A nanobody against a YqcC family protein

A tyrosine on one of the target's helices stood out at this site, among aromatic and other nonpolar residues bordered by acidic loops. The target was a YqcC family protein from Gammaproteobacteria, and the binder was a 116-residue nanobody.

Target sequence: MMREQQVQERLLAIETQLKTAGLWQAVAPNSEAFASTEPFCVDTMTPLQWLQWVFLPRMQALLDAGAALPVSLAIAPYYEVWLEGEIPERAQLLHCLNALDQLFESPN

Starting binder: EVQLQASGGGLVQAGGSLRLSCAASRSLFSNNIMGWYRQAPGKQRELVASISNRGKPMYPDSVKGRFAISRDNAENTVYLQMNSLKPEDTAVYYCNTIDRDLEHFWGQGTQVTVSS

Here is the predicted structure of the unmutated complex.
């Protein structure tokens, strides 16, 4: 299991990078979007909406509560495909996502 | 708990086709995104296709138009049809599932070799 401080630093890096790249959104998705039962809320949210409004708050809540973090995590491969094209600072955002993924190991 | 069984790899000439399949348990198939990754020697594993529970596919530009993912929810099986294969498609291909809690589950890989 990764140390909580390292995970906290990676979450901050992702948030900071989203803000620096101008990708941080002021308006949340509607409440129905959060009722999705699919990974990434892929049926109700864009990838950037899910990252900002679901993933980061969920991970932060786990840290704040001292709760168990995911045993495995690999979100960067999806964002590598989802962010193909013209987004500001794509490479730096993907670097931050990969740095977070690297703190997690697959279950045996 | 999780058993993902990938099959269908082999040796094929450039321009040829292969169809991979991967069966999973129902508990890891339902509501999950199913995906295919590949890893060539000396390279990082990369996602080459995914498909949502409702059948929405996603592909990187490198395979778009050549690869097609599909899923059979009744048989808990995901497929990858690979057409117009190129030598750079040579890799070990892995099937994978990710659930809503972002837990990844991996199958054993199957080798695909595309000769020039």
């Amino acid at each position: 299991m990764m140390r909580e401080q390292q995970v906290q630093e990676r979450l901050l890096a992702i948030e900071t990078q989203l803000k620096t790249a101008g990708l941080w959104q002021a308006v949340a998705p509607n409440s129905e979007a959060f009722a999705s039962t699919e990974p990434f809320c892929v049926d109700t949210m864009t990838p950037l909406q899910w990252l900002q409004w679901v993933f980061l708050p969920r991970m932060q809540a786990l840290l704040d509560a001292g709760a168990a973090l995911p045993v495995s995590l690999a979100i960067a491969p999806y964002y590598e495909v989802w962010l193909e094209g013209e987004i500001p600072e794509r490479a730096q955002l993907l670097h931050c996502l990969n740095a977070l993924d690297q703190l997690f190991e697959s279950p045996n | 708990e999780v058993q993902l069984q990938a099959s269908g790899g082999g040796l094929v000439q450039a321009g040829g086709s292969l169809r991979l399949s991967c069966a999973a348990s129902r508990s890891l198939f339902s509501n999950n995104i199913m995906g295919w990754y590949r890893q060539a020697p000396g390279k990082q594993r990369e996602l080459v296709a995914s498909i949502s529970n409702r059948g929405k596919p996603m592909y990187p530009d490198s395979v778009k138009g050549r690869f097609a993912i599909s899923r059979d929810n009744a048989e808990n099986t995901v497929y990858l049809q690979m057409n117009s294969l190129k030598p750079e498609d040579t890799a070990v291909y892995y099937c994978n599932t990710i659930d809503r809690d972002l837990e990844h589950f991996w199958g054993q890989g199957t080798q695909v070799t595309v000769s020039s």

All structures and binding effects here were computed, not measured. Numbering runs sequentially along each chain and follows no antibody scheme.

At the start, that tyrosine, Tyr78, lay against binder Ile33, Leu47, Met58 and Ile98, while the binder's CDR3 loop reached target Phe40, Trp50 and Phe55. Each variant was made from, and compared with, the template, meaning the best design up to that point.

1. Once R100Q, L102I and H104W were in CDR3, predicted affinity was much lower. In the template, Leu102 nestled among target Phe40, Trp50, Phe55 and Leu73, flanked by hydrogen bonds from binder Arg100 and His104. The variant could not be placed reliably. A differently branched isoleucine may have fitted that patch poorly, but any of the changes could have been responsible.

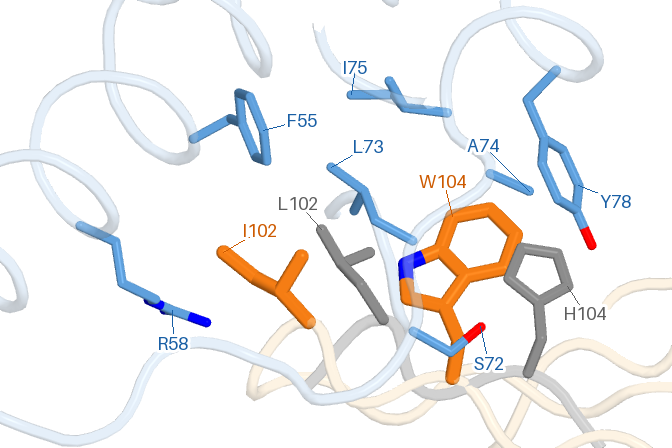
H104W and L102I near target Phe55, Leu73, Ala74 and Tyr78, with old side chains gray, new ones orange and target residues blue. Throughout, dashed lines are the polar contacts of just the one model drawn; the text follows the consensus of the predictions, so the two can differ.

2. R54Y with E103S merited a look because it greatly impaired predicted binding. Arg54 in CDR2 had formed a salt bridge with target Glu38, and Glu103 in CDR3 had hydrogen-bonded to target Val71 and Ser72. No dependable complex emerged, perhaps because tyrosine lacks the charge or serine the reach.

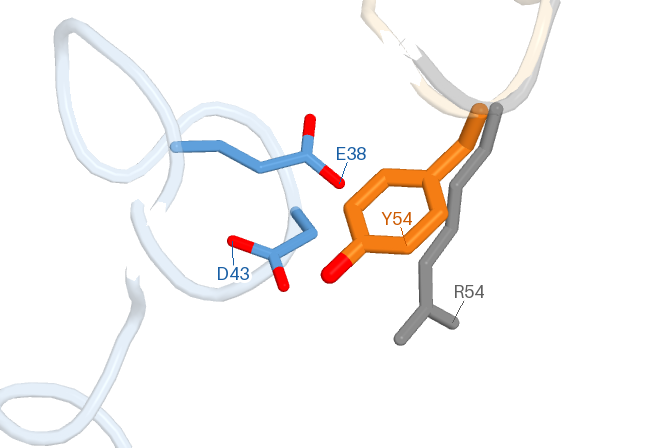
R54Y overlaid on the template's pose, near target Glu38 and Asp43.

3. In this binder, I33N, R100H and E103L sharply reduced computed binding. Ile33 in CDR1 had rested on target Pro39, Phe40 and Tyr78, a largely nonpolar surface that probably suited asparagine badly. In CDR3, leucine could not reproduce the side-chain hydrogen bonds of Glu103. The new contacts remained uncertain.

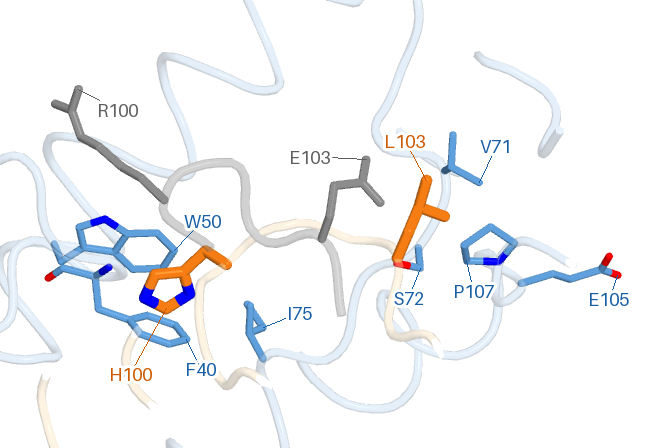
R100H and E103L overlaid on the template's pose, with target Phe40, Trp50, Val71 and Ser72.

4. Taken together, S50Y, N53S and Y59S appeared to disfavor modelled binding strongly. These CDR2 positions had only grazed the target: the first at Tyr78, the second at Glu38, the third at Val81 and Glu84. Binder Tyr50 may have crowded target Tyr78, but there was no trustworthy pose to show it.

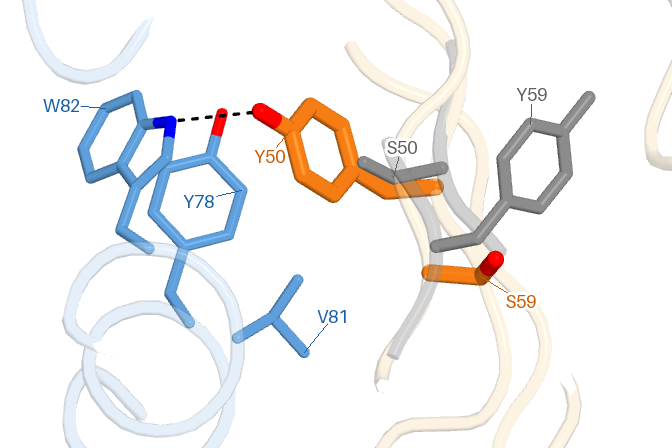
S50Y and Y59S with target Tyr78, Val81 and Trp82.

5. When the binder took on S52Y and I98L, its predicted engagement was severely impaired. Ile98 in CDR3 had touched both target Phe40 and Tyr78, while Ser52 in CDR2 sat just within reach of target Glu38 and Val42. The variant's placement was unresolved. Added bulk in CDR2 or an altered fit against the rings could have been the cause.

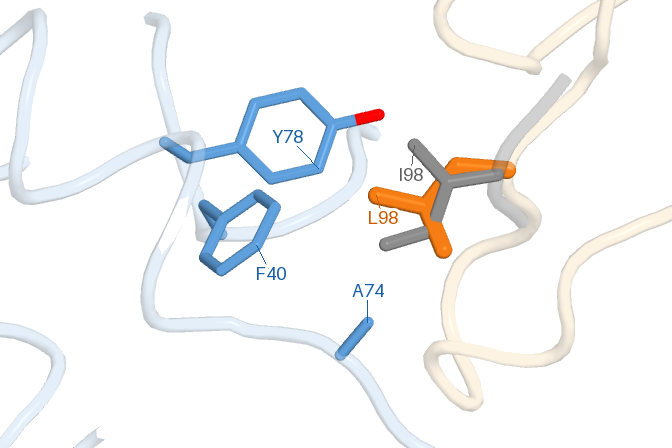
I98L with target Phe40, Ala74 and Tyr78.

6. With S52M and N96V in the sequence, expected affinity was far lower. Binder Ser52 and the CDR3 residue Asn96 had made only glancing contacts, the latter with target Tyr78. Methionine added length and valine removed a polar amide, but with no credible complex, the contacts did not explain so large a loss.

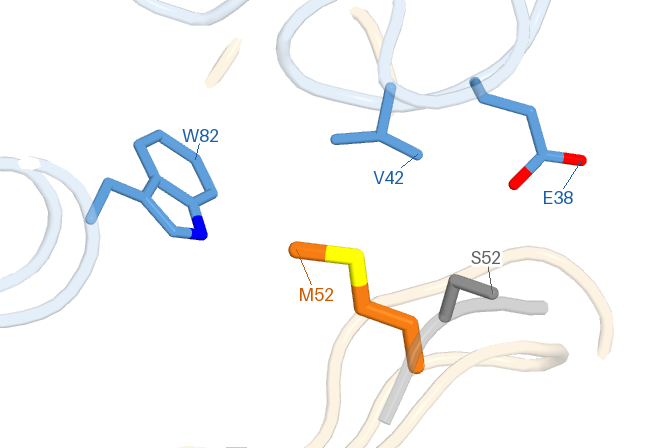
S52M with target Glu38, Val42 and Trp82.

7. Y59H with D99W was notable for greatly weakening modelled binding. Binder Tyr59 had been peripheral, and Asp99 in CDR3 had merely brushed target Pro39. The variant found no convincing orientation. Replacing a small acid with a large ring might have distorted CDR3, although the contacts offered no clear cause.

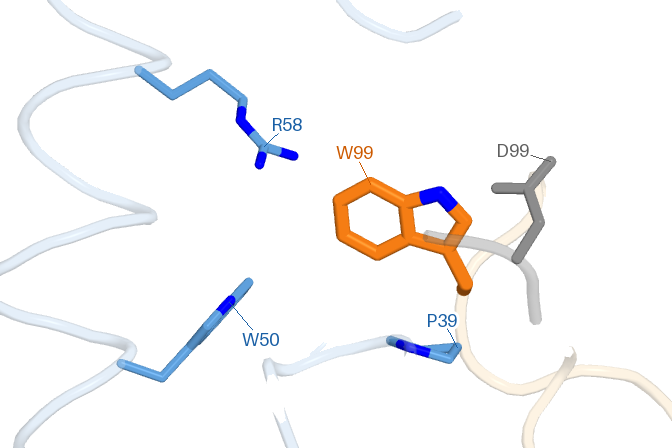
D99W overlaid on the template's pose, with target Pro39, Trp50 and Arg58.

8. In this binder, I33L, M58A and H104F boosted predicted binding, and the variant became the template. Leu33 kept target Phe40 and Tyr78 and exchanged Pro39 for Trp82. Binder Ala58 held only target Val81, giving up Tyr78 and Trp82. Binder Phe104 traded hydrogen bonds for packing against target Ala74, Tyr78 and Pro107. Elsewhere, binder Tyr37 and Asn96 gained hydrogen bonds to target Tyr78, and binder Trp106 gained one to the backbone of target Pro107, while binder Tyr37 left target Pro77 and binder Asp61 left target Glu84. Trimming the methionine may have let the binder settle around Tyr78, though no single change could be credited.

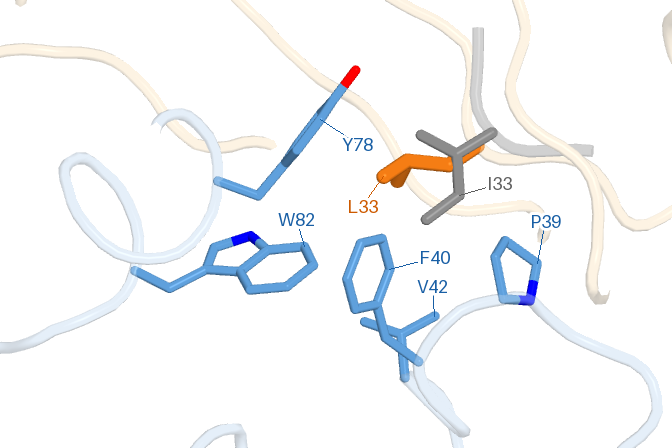
I33L with target Pro39, Phe40, Tyr78 and Trp82.

9. As a group, N32D, N53T and I98T appeared to disfavor computed binding heavily. Asn32 in CDR1 and Asn53 in CDR2 had skimmed target Pro39 and Glu38, respectively, whereas binder Ile98 had leaned on target Phe40. Threonine's smaller, more polar side chain was a plausible culprit, but the complex was too uncertain to inspect.

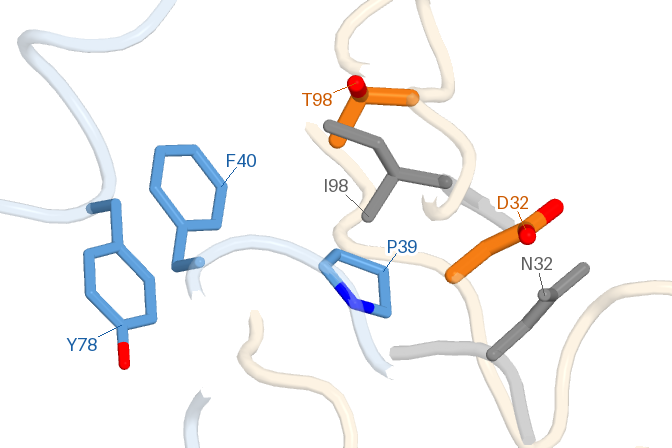
I98T and N32D with target Pro39, Phe40 and Tyr78.

10. When the binder took on N32V and I98T, its expected engagement was badly impaired. Again no reliable pose formed. Similar losses with an acidic or a nonpolar residue at binder position 32 pointed toward the shared I98T and poorer cover for target Phe40, although losing binder Asn32 was also common to both variants.

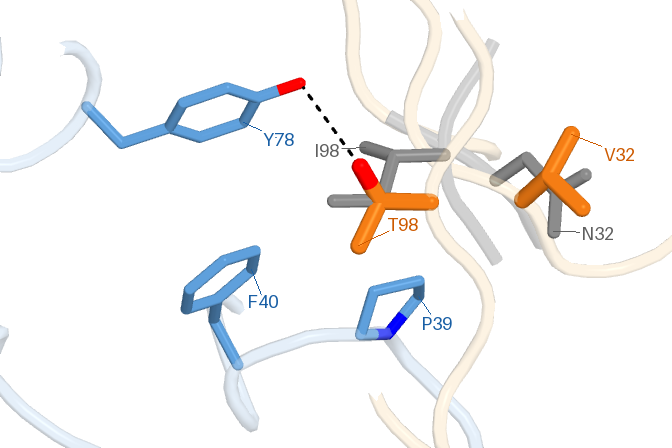
I98T and N32V with target Pro39, Phe40 and Tyr78.

11. Once R54S and F104L were in place, predicted affinity was higher, and both were carried into the template. Binder Arg54 had by then been pairing with target Asp43, and serine made no lasting contact. Binder Leu104 only grazed target Ala74 and Tyr78, where phenylalanine had packed. Binder Trp106 let go of target Pro107 and Asn108, while binder Leu102 regained target Phe55. A smaller neighbor may have helped Leu102 seat itself, but the contacts, mostly losses, explained the gain poorly.

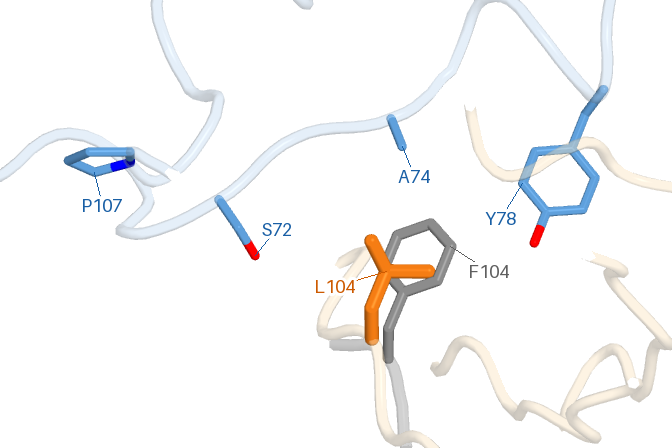
F104L with target Ser72, Ala74, Tyr78 and Pro107.

12. N96V, D99F and R100T deserved attention because they greatly impaired computed binding. In the template, Asn96 hydrogen-bonded to target Tyr78, and Arg100 lay along target Thr37 and Glu38 while bonding to the backbone of Ser36. Valine has no amide and threonine is much shorter than arginine, so both links were probably lost, though the variant's position was unclear.

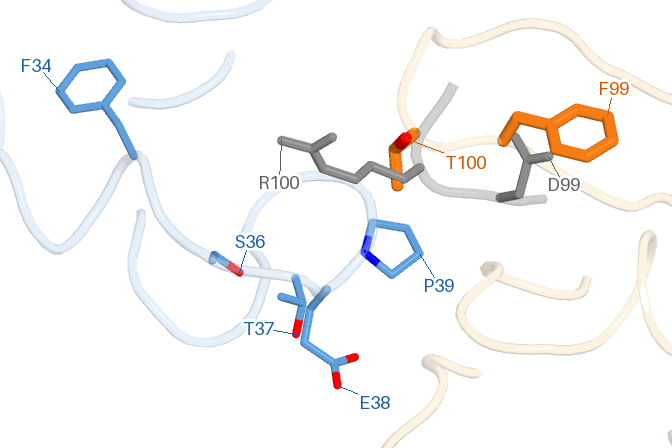
R100T and D99F with target Ser36, Thr37, Glu38 and Pro39.

13. In this binder, N96L, I98F and D101W steeply reduced predicted binding. Leucine removed the amide that had bonded to target Tyr78, phenylalanine added bulk beside target Phe40, and tryptophan replaced an acid that had scarcely met target Arg58. CDR3 may have become too bulky, but no firm placement was obtained.

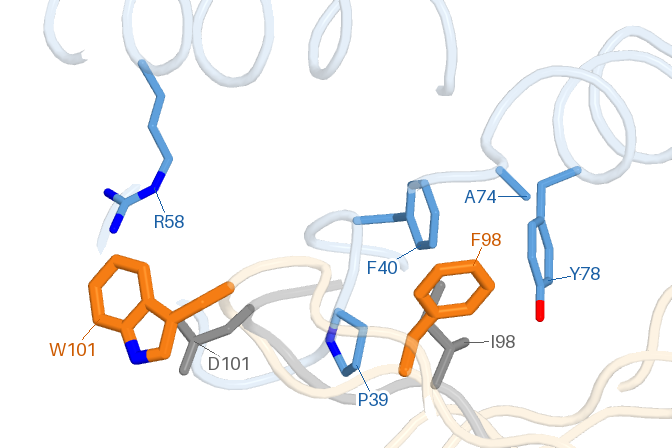
I98F and D101W with target Phe40, Arg58 and Tyr78.

14. Taken as a pair, N31G and N96E appeared to disfavor modelled binding strongly. Position 31 in CDR1 stayed marginal, and binder Glu96 still hydrogen-bonded to target Tyr78. However, binder Tyr37 lost its own bond to that ring, binder Leu33 exchanged target Phe40 for Pro39, and binder Ala58 left target Val81. The longer, charged glutamate or a more flexible CDR1 may have disturbed the fit.

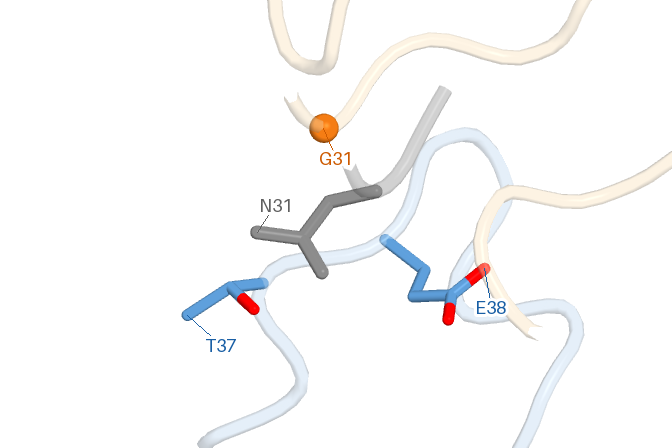
N31G with target Thr37 and Glu38.

15. When the binder took on L33I and I98F, its computed engagement fell a long way. Ile33 returned from target Trp82 to Pro39, and binder Phe98 still met target Phe40 and Tyr78. Binder Tyr37 and Asn96 lost their hydrogen bonds to Tyr78, and binder Lys64 lost its salt bridge with target Glu84. New CDR2 contacts with target Trp82 apparently did not compensate.

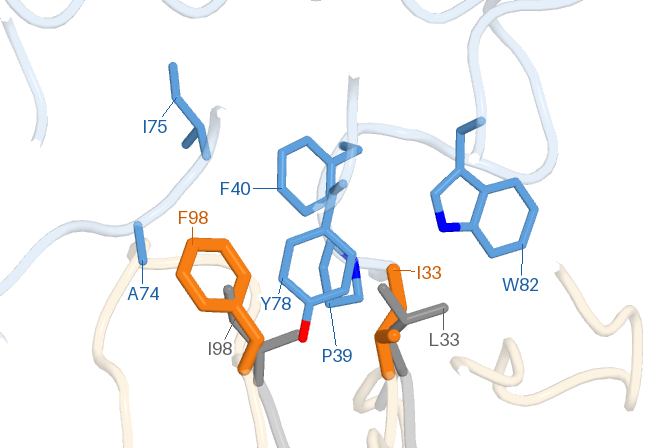
L33I and I98F with target Pro39, Phe40, Tyr78 and Trp82.

16. With L33V, A58M and D101E in the sequence, predicted affinity was much lower. The shorter Val33 reached only target Pro39, abandoning the aromatic residues. Binder Met58 recovered target Tyr78 and Trp82, but binder Tyr37 lost its hydrogen bond to Tyr78 and binder Ser50 its packing there. Binder Glu101 stayed peripheral. Methionine may have displaced its neighbors, or valine may simply have been too small.

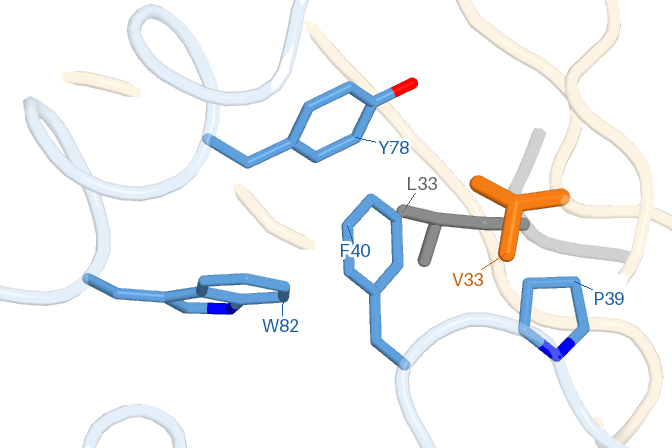
L33V with target Pro39, Phe40, Tyr78 and Trp82.

17. D99E with R100N was worth examining because it severely weakened expected binding. Binder Asp99 had hardly touched the target, so the likelier cause was losing the long arginine that ran along target Ser36, Thr37 and Glu38. That remained an inference, as the variant had no well-defined pose.

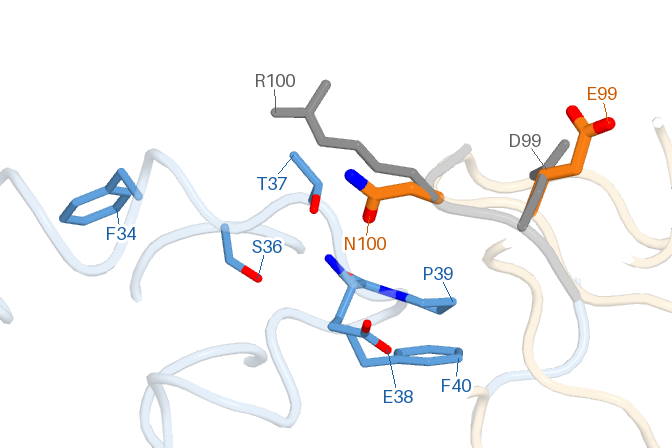
R100N and D99E with target Ser36, Thr37, Glu38 and Pro39.

18. In this binder, S52W and L104F greatly reduced modelled binding. Both positions had made only light contact, and the new complex was unreliable. Binder Phe104 had been accommodated in variant 8, so suspicion fell on tryptophan crowding the space near target Val42, consistent with the losses that accompanied tyrosine and methionine at binder position 52.

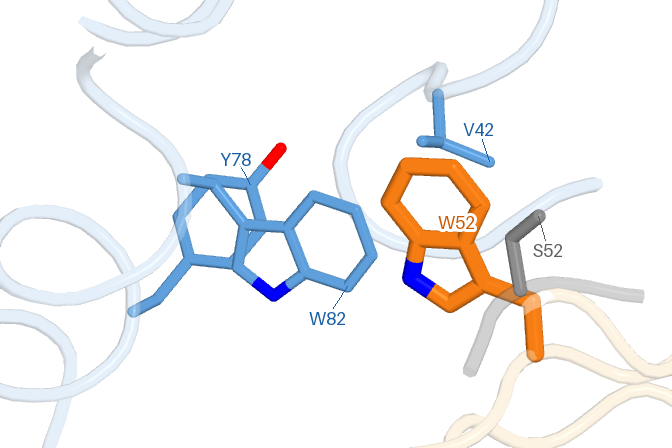
S52W with target Val42, Tyr78 and Trp82.

19. Taken together, I98S and D99Y appeared to disfavor predicted binding heavily. Binder Ser98 lost target Tyr78 and only brushed Phe40, while binder Tyr99 found no stable partner. The binder shifted, gaining contacts with target Trp82 as its Tyr37, Leu47 and Ser50 lost interactions with target Tyr78. Removing isoleucine's nonpolar bulk probably loosened the center of the interface.

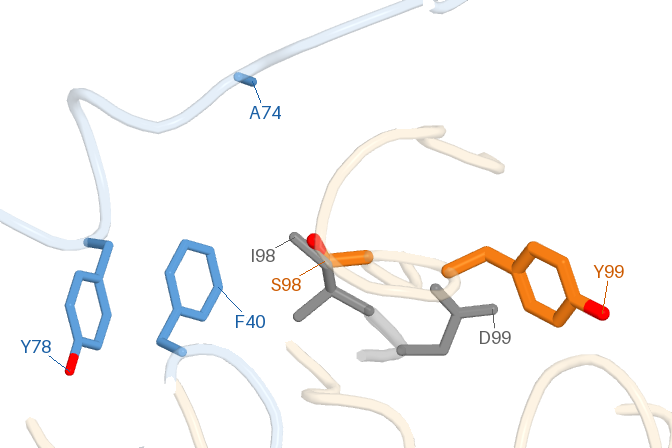
I98S and D99Y with target Phe40, Ala74 and Tyr78.

The best design overall was variant 11, which differed from the start by I33L, R54S, M58A and H104L. Its predicted binding was far better than the starting binder's, and its interface was modelled with moderate confidence.

Final binder: EVQLQASGGGLVQAGGSLRLSCAASRSLFSNNLMGWYRQAPGKQRELVASISNSGKPAYPDSVKGRFAISRDNAENTVYLQMNSLKPEDTAVYYCNTIDRDLELFWGQGTQVTVSS

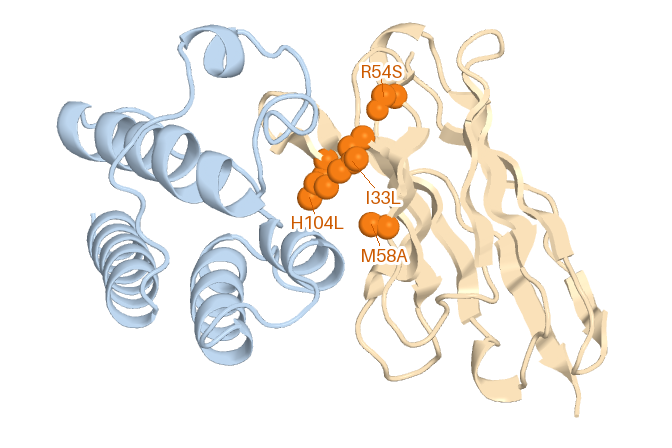
The whole final complex, with the target pale blue, the binder pale orange and side chains that differ from the start as orange spheres.

The predictions favored a binder that surrounded target Tyr78 and covered target Phe40. On the binder, that meant medium-sized aliphatic side chains, Leu33 and Ile98, against both rings, with Tyr37 and Asn96 as neutral hydrogen-bond partners for the tyrosine. Binder Leu102 filled the patch of target Phe40, Trp50 and Phe55, while binder Leu47, Ala58 and Pro60 covered target Val81. At the edges, the long binder Arg100 followed the target's Ser36 loop, and binder Lys64 paired with target Glu84. The best design needed neither a salt bridge from binder position 54 nor a ring at 104.

The predictions disfavored variants with bulk at binder positions 50 or 52, aromatic residues at 99, a shorter or polar side chain at 33, or any tested replacement of Asn96, Ile98 or Arg100. Extra contact with target Trp82 did not appear to repay lost hydrogen bonds to Tyr78. Because every variant combined changes, these preferences for individual positions remained inferences.